# Mutations at the interface between an antibody Fv and YciF

The target is protein YciF from Verrucomicrobiota.

Target sequence: MKLDTLQKLYTEELRDLYNAENQLLKALPKMAKAASSEELKNAFEKHLEQTKGHVERLEQVFEELGETRRVRHAVL

Starting Fv, numbered sequentially along each chain: VH: EVQLQESGPGLVKPGGSLSLSCAASGFTFSDFYMSWVRQTPERGLEWVAYIKPDGTVTYAPSTVKGRFTVSRDNAKNTLYLQMNSLTSEDTAVYYCAASDKYGVLANSYWGQGTLVTVSS VL: DIQMTQSPASLSASVGDRVTITCRASENSGSYRAWYQQKPGKSPKLLVYNDDDLEEGVPSRFSGSGSGTDFSLTISSLQPEDFATYYCQHATVRGQTFGSGTKLEIK

Folding the sequences together gives this model.
Amino acid sequence: MKLDTLQKLYTEELRDLYNAENQLLKALPKMAKAASSEELKNAFEKHLEQTKGHVERLEQVFEELGETRRVRHAVL
Amino acid sequence: EVQLQESGPGLVKPGGSLSLSCAASGFTFSDFYMSWVRQTPERGLEWVAYIKPDGTVTYAPSTVKGRFTVSRDNAKNTLYLQMNSLTSEDTAVYYCAASDKYGVLANSYWGQGTLVTVSS
Amino acid sequence: DIQMTQSPASLSASVGDRVTITCRASENSGSYRAWYQQKPGKSPKLLVYNDDDLEEGVPSRFSGSGSGTDFSLTISSLQPEDFATYYCQHATVRGQTFGSGTKLEIK
Repeated sequence: MKLDTLQKLYTEELRDLYNAENQLLKALPKMAKAASSEELKNAFEKHLEQTKGHVERLEQVFEELGETRRVRHAVL
Repeated sequence: EVQLQESGPGLVKPGGSLSLSCAASGFTFSDFYMSWVRQTPERGLEWVAYIKPDGTVTYAPSTVKGRFTVSRDNAKNTLYLQMNSLTSEDTAVYYCAASDKYGVLANSYWGQGTLVTVSS
Repeated sequence: DIQMTQSPASLSASVGDRVTITCRASENSGSYRAWYQQKPGKSPKLLVYNDDDLEEGVPSRFSGSGSGTDFSLTISSLQPEDFATYYCQHATVRGQTFGSGTKLEIK
């Protein structure tokens, strides 16, 4: 399997995860605002902050994959 | 009541430096992402940088990188922008803005804006 | 860098009309999309964030939607106070990009 083909498969898995995390970014604020208890609201807000972190790391990974393409081709 | 107030307007010659500050009140400053955004008629709204509660900064690409420094003092509820090596391209109205916890980098609060003029 | 295409650049409409303003981002980065209203001499005001979440205090006639690289702002029944310029925003960890603006004039 060529390195480019493996990278494409890995990138598609990361895009699937990215889509799922973005769905959570949309849902968690709504859940926090609708929460009936302060404890539950705080849990959703904590999860929202974690989800923001996950998305931020995924976006950084996508950027790094674009920036490291030449280095990858040098390693065979 | 939420308030963001940028320091007063600045006039500086090309190559010069200018420091801006933004005083915040009415919200828990230490929980918010803060941003600098500038505006001109020709280019519209242009993001400059944002800074996380922990002080980590992300700058707009090459147009401001290395020339501008953003910091915050959470104890004083103040955001700072240091601008060096200014050119006429940096002439704009500068806004400070705050992103609340529910919107991802959506700016819920904005200052009044302050005019920075870089003229020869 | 993310490129933003906002359309139309200007729009004239009557009180009571339904208007839609659109933006297209060069990359799909999810629901980090917002809409701002700016009146002359004022700072921008957030209307919609995360594609379709209404900011507190914003009238329910404003709504947003987004799919893929496209997202839009709709005003269901235009009011006289809605005369303004509207900007879209797309944000990522790499930064924020604003659309070029749509000037909305009320007939």

All structures and binding effects here are computed estimates that still need testing by experiment.

## Light-chain CDR1

The first variant changes N to M at light-chain position 28, where the asparagine has no stable contact with the target. The mutation is predicted to be neutral for binding. The methionine lies against target R15, Y18 and F62, while heavy-chain V104 loses its contact with target L25. The gain and the loss may cancel, and the starting design remains the parent.

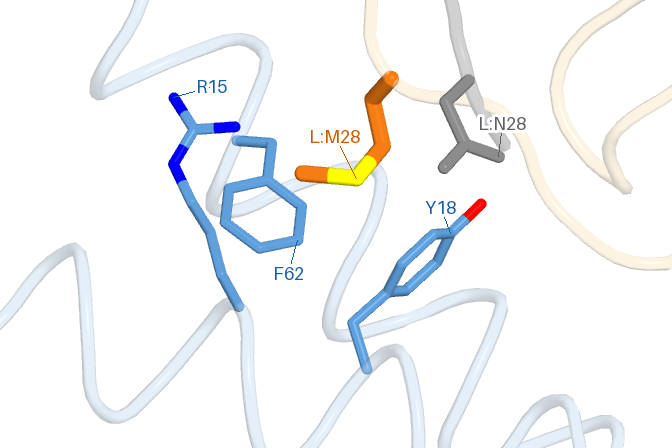
N to M at light-chain position 28, with the old side chain in gray, the new one in orange and target R15, Y18 and F62 in blue. Here and below, any dashes link polar atoms that lie close in one sampled model; the description keeps to bonds found in a majority of the models.

Y to S at light-chain position 32 removes a ring that rests on target L25. Predicted binding, given this mutation, stays about level. The serine makes no lasting contact, and light-chain V93 picks up target V55. The ring appears dispensable in this background, and the parent is unchanged.

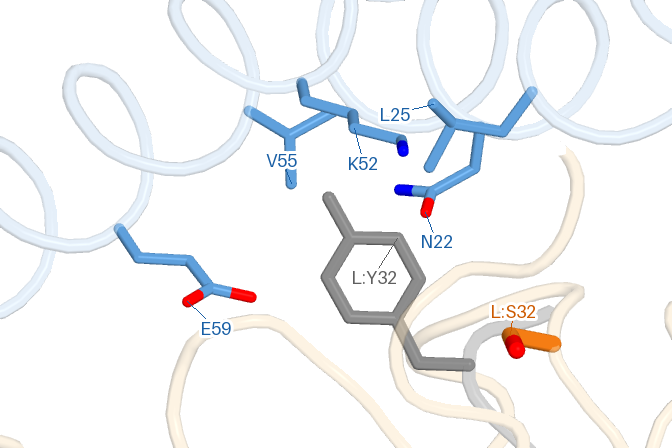
Y to S at light-chain position 32, with target N22, L25, K52, V55 and E59.

## Contacts shared between the heavy and light chains

The next variant combines P to K at heavy-chain position 53 with V to M at light-chain position 93. The proline has no regular partner, and the valine touches target E56. With these mutations in the sequence, affinity is predicted to be much higher, and the variant becomes the parent.

Heavy-chain K53 forms a salt bridge with target E49. Light-chain M93 extends across target K52, V55 and E56 and makes a backbone hydrogen bond with E59. Nearby, heavy-chain Y33 gains a hydrogen bond to target E49, and light-chain R94 pairs with target E56 and touches Q60. Heavy-chain V104 gives up target L25 and K52, and light-chain D53 loses its salt bridge to target K30. Both the complementary charge and the longer nonpolar side chain plausibly help, but their effects cannot be separated.

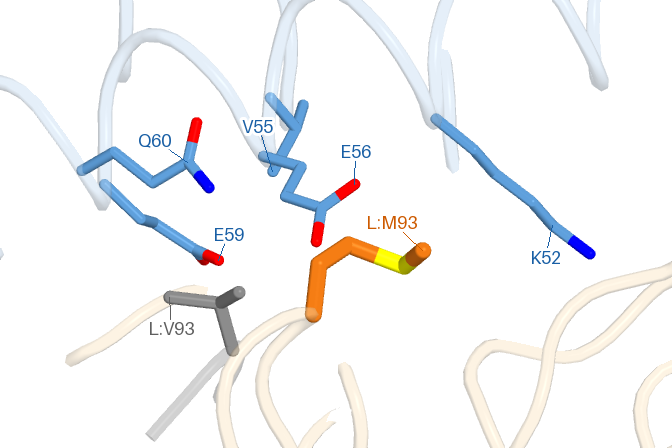
V to M at light-chain position 93, with target K52, V55, E56, E59 and Q60.

Y to F at heavy-chain position 33 is paired with D to T at light-chain position 52. The tyrosine touches and hydrogen-bonds to target E49, and the aspartate forms a salt bridge with target K30. The predicted effect is to reduce binding sharply, so the parent stands. Neither new residue holds a contact. Light-chain D53 takes over the pairing with target K30, but the bond from heavy-chain G103 to target K52 disappears, as do the contacts of light-chain R94 with target E56 and Q60. Since target K30 finds another partner, the missing tyrosine hydroxyl is the likelier cause, although it is not tested alone.

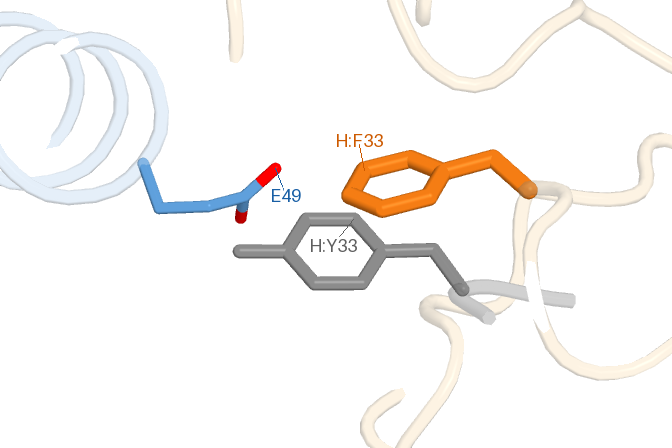
Y to F at heavy-chain position 33, with target E49.

Another variant carries E to D at light-chain position 27 and Y to E at light-chain position 32. In the parent, the glutamate touches target T68, and the tyrosine lies against target N22 and L25 and hydrogen-bonds to N22. The pair is computed to be neutral for binding and is not kept. Both positions disengage, and light-chain D52 loses its salt bridge to target K30. Other residues may compensate: light-chain S31 bonds to target N22, and heavy-chain V104 and Y33 reach target L25 and K52, respectively.

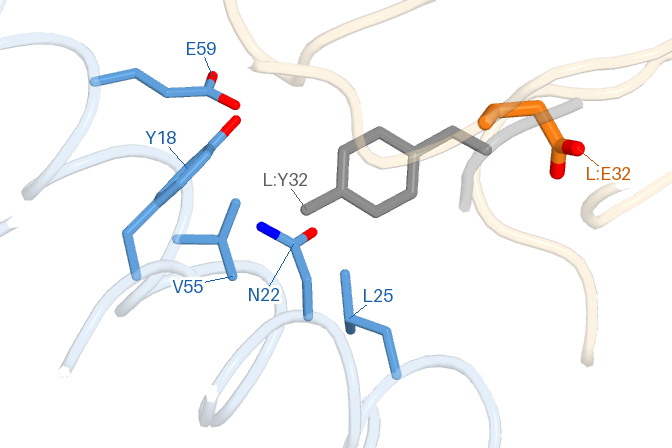
Y to E at light-chain position 32, with target Y18, N22, L25, V55 and E59.

K to V at heavy-chain position 101 comes with T to L at light-chain position 92. The lysine lies along target E45, forms a salt bridge with it and makes a backbone hydrogen bond with target K52. The threonine only grazes target E59 and R69. Predicted binding drops steeply with these mutations, and the parent is retained. The variant cannot be placed reliably on the target, so its contacts are unknown. A short, uncharged valine could not keep the salt bridge, which may explain the drop, though the leucine could also contribute.

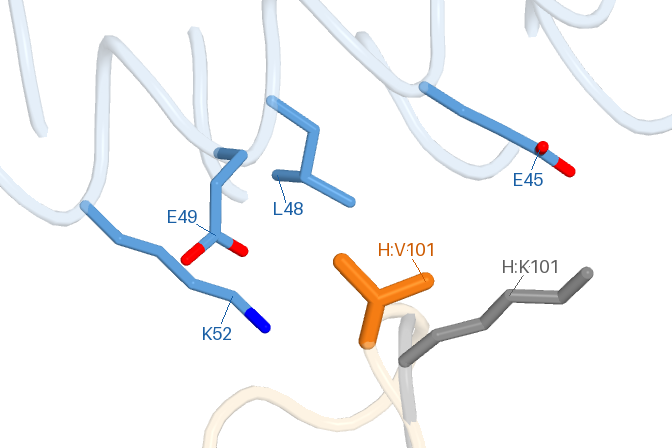
K to V at heavy-chain position 101, overlaid on the parent's pose, with target E45, L48, E49 and K52.

## The light chain along target Y18 to K33

D to N at light-chain position 53 alters a residue in marginal contact with target K30 and K33. Once this mutation is in place, affinity is expected to be lower, and the aspartate stays. The asparagine sits just as loosely against the same lysines, so direct contacts do not explain the result. A negative charge may attract this basic patch even without a steady salt bridge.

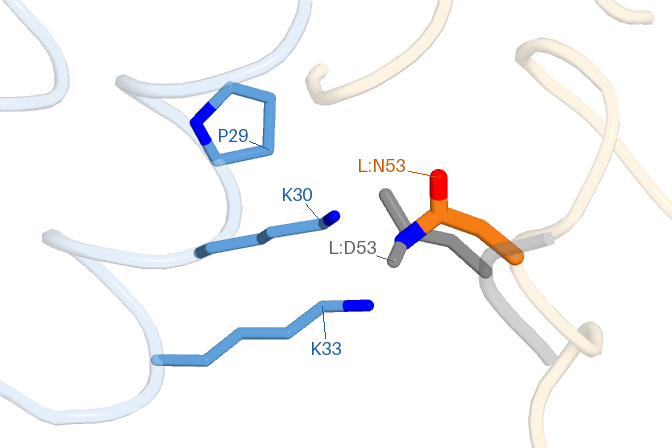
D to N at light-chain position 53, with target P29, K30 and K33.

G to N at light-chain position 30 adds a side chain where glycine only brushes target N22 and V71. What this does, in the prediction, is boost binding, and the variant becomes the parent. The asparagine fits against target Y18 and N22, hydrogen-bonds to N19 and makes a backbone hydrogen bond with Y18. Light-chain D53 also regains its salt bridge to target K30. A small amide probably suits this site because it fills space while bonding to a polar, uncharged surface.

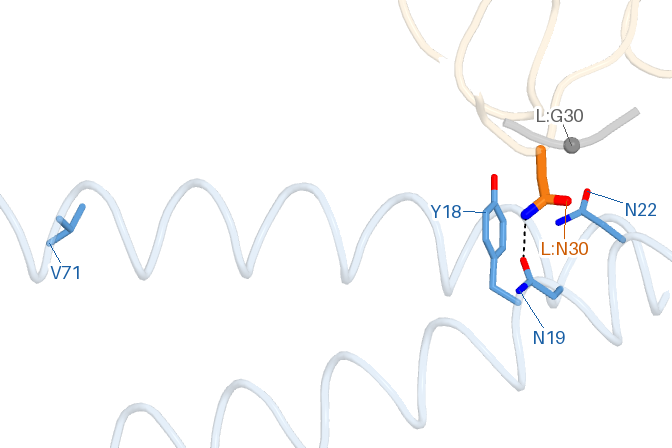
G to N at light-chain position 30, with target Y18, N19, N22 and V71.

Y to G at light-chain position 49 removes a framework side chain that hydrogen-bonds to target K33. The mutation is predicted to be strongly unfavorable for binding and is discarded. The glycine makes no stable contact. Light-chain N50 now meets target K26, but light-chain R33 also comes close to that lysine, bringing like charges together. Across the interface, heavy-chain Y33 loses target E49 and heavy-chain Y50 loses its hydrogen bond to target E56. These distant changes suggest that the tyrosine helps set the position of the whole Fv.

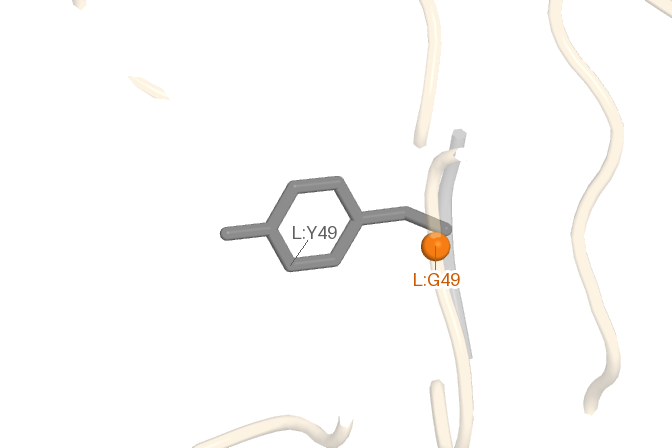
Y to G at light-chain position 49, with the parent overlaid on the variant's pose and no target residue near enough to draw.

## Loops facing target E49 to E63

The next variant has Y to W at heavy-chain position 33 and K to R at heavy-chain position 52. The tyrosine touches and hydrogen-bonds to target E49, and the lysine pairs with target E56. Given these mutations, modelled binding drops substantially, and the parent stands. The arginine preserves the salt bridge, but the tryptophan finds no steady partner. Hydrogen bonds are also lost from heavy-chain Y50 to target E56, and from light-chain N30 and Y32 to target Y18 and the N22 backbone. The larger ring, which lacks a hydroxyl, is the more likely cause, although an effect of the arginine is not excluded.

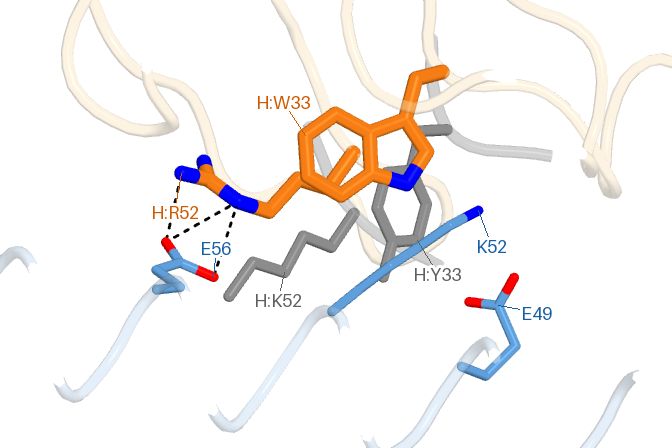
Y to W at heavy-chain position 33 and K to R at heavy-chain position 52, with target E49, K52 and E56.

T to I at heavy-chain position 58 is combined with G to R at light-chain position 95. The threonine scarcely reaches target E56, and the glycine has no consistent contact. Once both mutations are present, predicted affinity is higher, and both pass into the new parent. The isoleucine rests against target E56, and the arginine forms a salt bridge with target E63. Heavy-chain K52 and light-chain R94 also close in on target E56, and light-chain T92 bonds to target E59. The hydrogen bonds from heavy-chain Y50 to target E56 and from light-chain N30 to target Y18 are lost. Closer packing, added positive charge beside an acidic surface, or both may account for the gain.

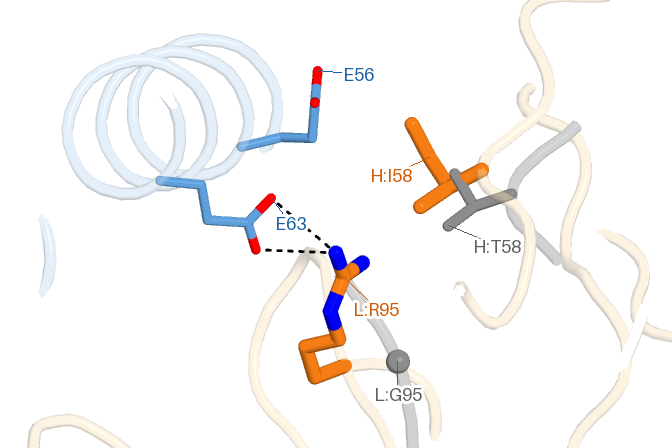
T to I at heavy-chain position 58 and G to R at light-chain position 95, with target E56 and E63.

Y to R at heavy-chain position 33 accompanies Y to I at light-chain position 32. The heavy-chain tyrosine bonds to target E49, while the light-chain tyrosine bonds to target N22 and lies over L25 and K26. The computed effect is to reduce binding greatly, and neither mutation is kept. The arginine ends up near the like charge of target K52, and the isoleucine holds no contact. The Fv shifts, loosening the packing around target E56 and Y18. Repulsion is a plausible cause, particularly as earlier parents tolerate replacement of light-chain Y32, but that tyrosine now has broader contacts and may matter more.

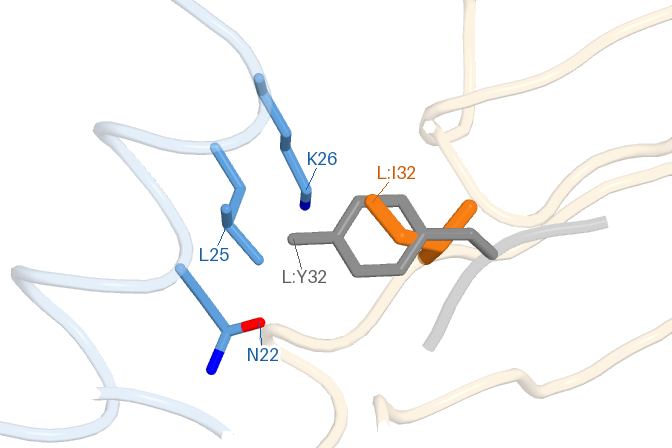
Y to I at light-chain position 32, with target N22, L25 and K26.

Another variant joins I to L at heavy-chain position 58 with R to Y at light-chain position 94. The isoleucine touches target E56. The arginine spans target E56, E59, Q60 and E63, with salt bridges to E56 and E63 and a backbone hydrogen bond to E59. The combination is predicted to be unfavorable for binding and is not adopted. The leucine still touches target E56. The tyrosine keeps the backbone bond and most of the packing but cannot form salt bridges, and light-chain T92 loses its bond to target E59. The lost charge seems the likeliest explanation.

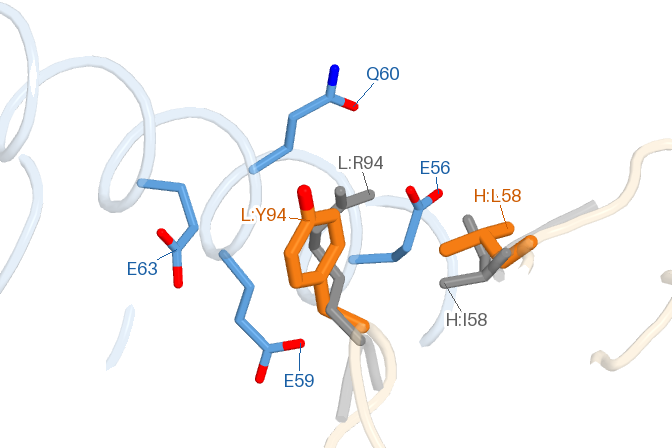
R to Y at light-chain position 94 and I to L at heavy-chain position 58, with target E56, E59, Q60 and E63.

G to P at heavy-chain position 103 is tested with R to K at light-chain position 95. The glycine makes a backbone hydrogen bond with target K52, and the arginine pairs with target E63. Predicted binding stays roughly level, so the parent is unchanged. Each new residue only skims its former partner, while heavy-chain V104 touches target L25 and light-chain S31 gains a backbone hydrogen bond with target K26. Either these gains offset the losses or the original bonds contribute little.

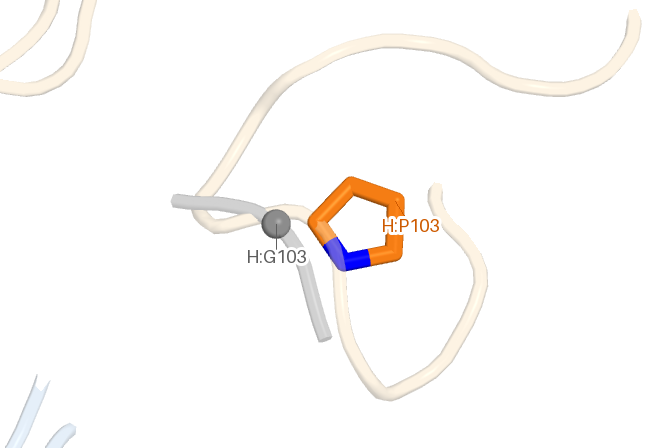
G to P at heavy-chain position 103, with no target residue close enough to show.

R to Y at light-chain position 94 is then made alone, again replacing the arginine that bridges target E56 and E63. With this mutation in the sequence, affinity is expected to be lower, and the arginine is retained. The tyrosine covers target E56, E59, Q60 and E63 and keeps the backbone bond, and light-chain N30 regains its backbone bond with target Y18. Because the packing survives and the salt bridges do not, charge is probably what makes arginine preferable here.

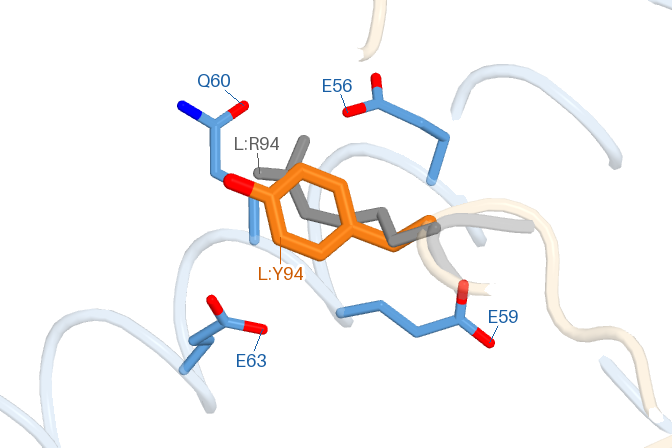
R to Y at light-chain position 94, with target E56, E59, Q60 and E63.

M to H at light-chain position 93 replaces the side chain lying across target K52, V55 and E56. Its predicted effect is to reduce binding severely, and the methionine stays. The histidine keeps target V55, E56 and the backbone bond to E59, but no longer reaches K52. Light-chain Y32, Y49 and D53 lose bonds to the target's N22 backbone, K33 and K30, respectively. A rigid, polar ring probably follows this surface less well than a flexible methionine, disturbing the rest of the light chain's fit.

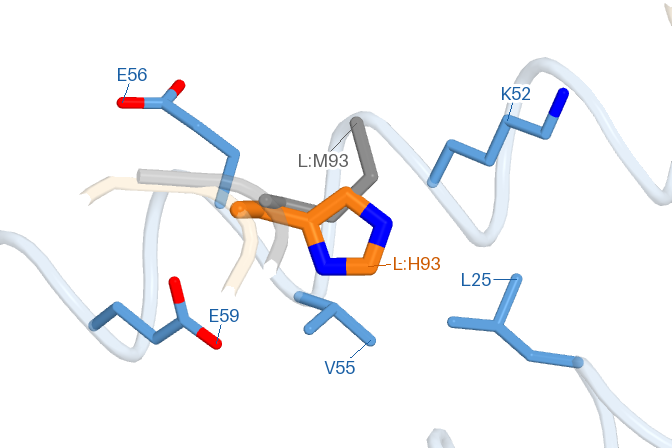
M to H at light-chain position 93, with target L25, K52, V55, E56 and E59.

## The whole interface

The best design carries P to K at position 53 and T to I at position 58 of the heavy chain, with G to N at position 30, V to M at position 93 and G to R at position 95 of the light chain. It is predicted to bind far better than the starting design, and its interface is modelled with confidence.

Final sequence: VH: EVQLQESGPGLVKPGGSLSLSCAASGFTFSDFYMSWVRQTPERGLEWVAYIKKDGTVIYAPSTVKGRFTVSRDNAKNTLYLQMNSLTSEDTAVYYCAASDKYGVLANSYWGQGTLVTVSS VL: DIQMTQSPASLSASVGDRVTITCRASENSNSYRAWYQQKPGKSPKLLVYNDDDLEEGVPSRFSGSGSGTDFSLTISSLQPEDFATYYCQHATMRRQTFGSGTKLEIK

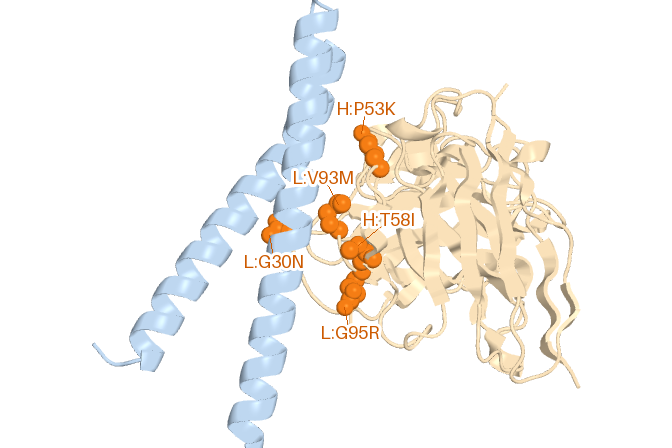
The final complex, with the target in pale blue, the binder in pale orange and side chains that differ from the start as orange spheres.

The predictions favor positive side chains along the target's acidic stretch: heavy-chain K101, K53 and K52 opposite target E45, E49 and E56, and light-chain R94 between target E56 and E63. The evidence is most direct for light-chain R94, while the salt bridge from light-chain R95 appears less critical. Flexible, nonpolar methionine is favored at light-chain position 93. Tyrosine is favored at heavy-chain position 33, although every replacement there comes with a second mutation. Heavy-chain Y102 covers target P29, A32, K33 and E45 but is never varied.

Toward the target's basic K30 and K33, the predictions favor an acidic residue at light-chain position 53 and the framework tyrosine at light-chain position 49. A small amide at light-chain position 30 suits target Y18, N19 and N22. The changes to avoid, on these predictions, are neutralizing light-chain D53 or R94, removing the side chain of light-chain Y49 and putting a polar ring at light-chain position 93, and probably also replacing heavy-chain Y33 or K101.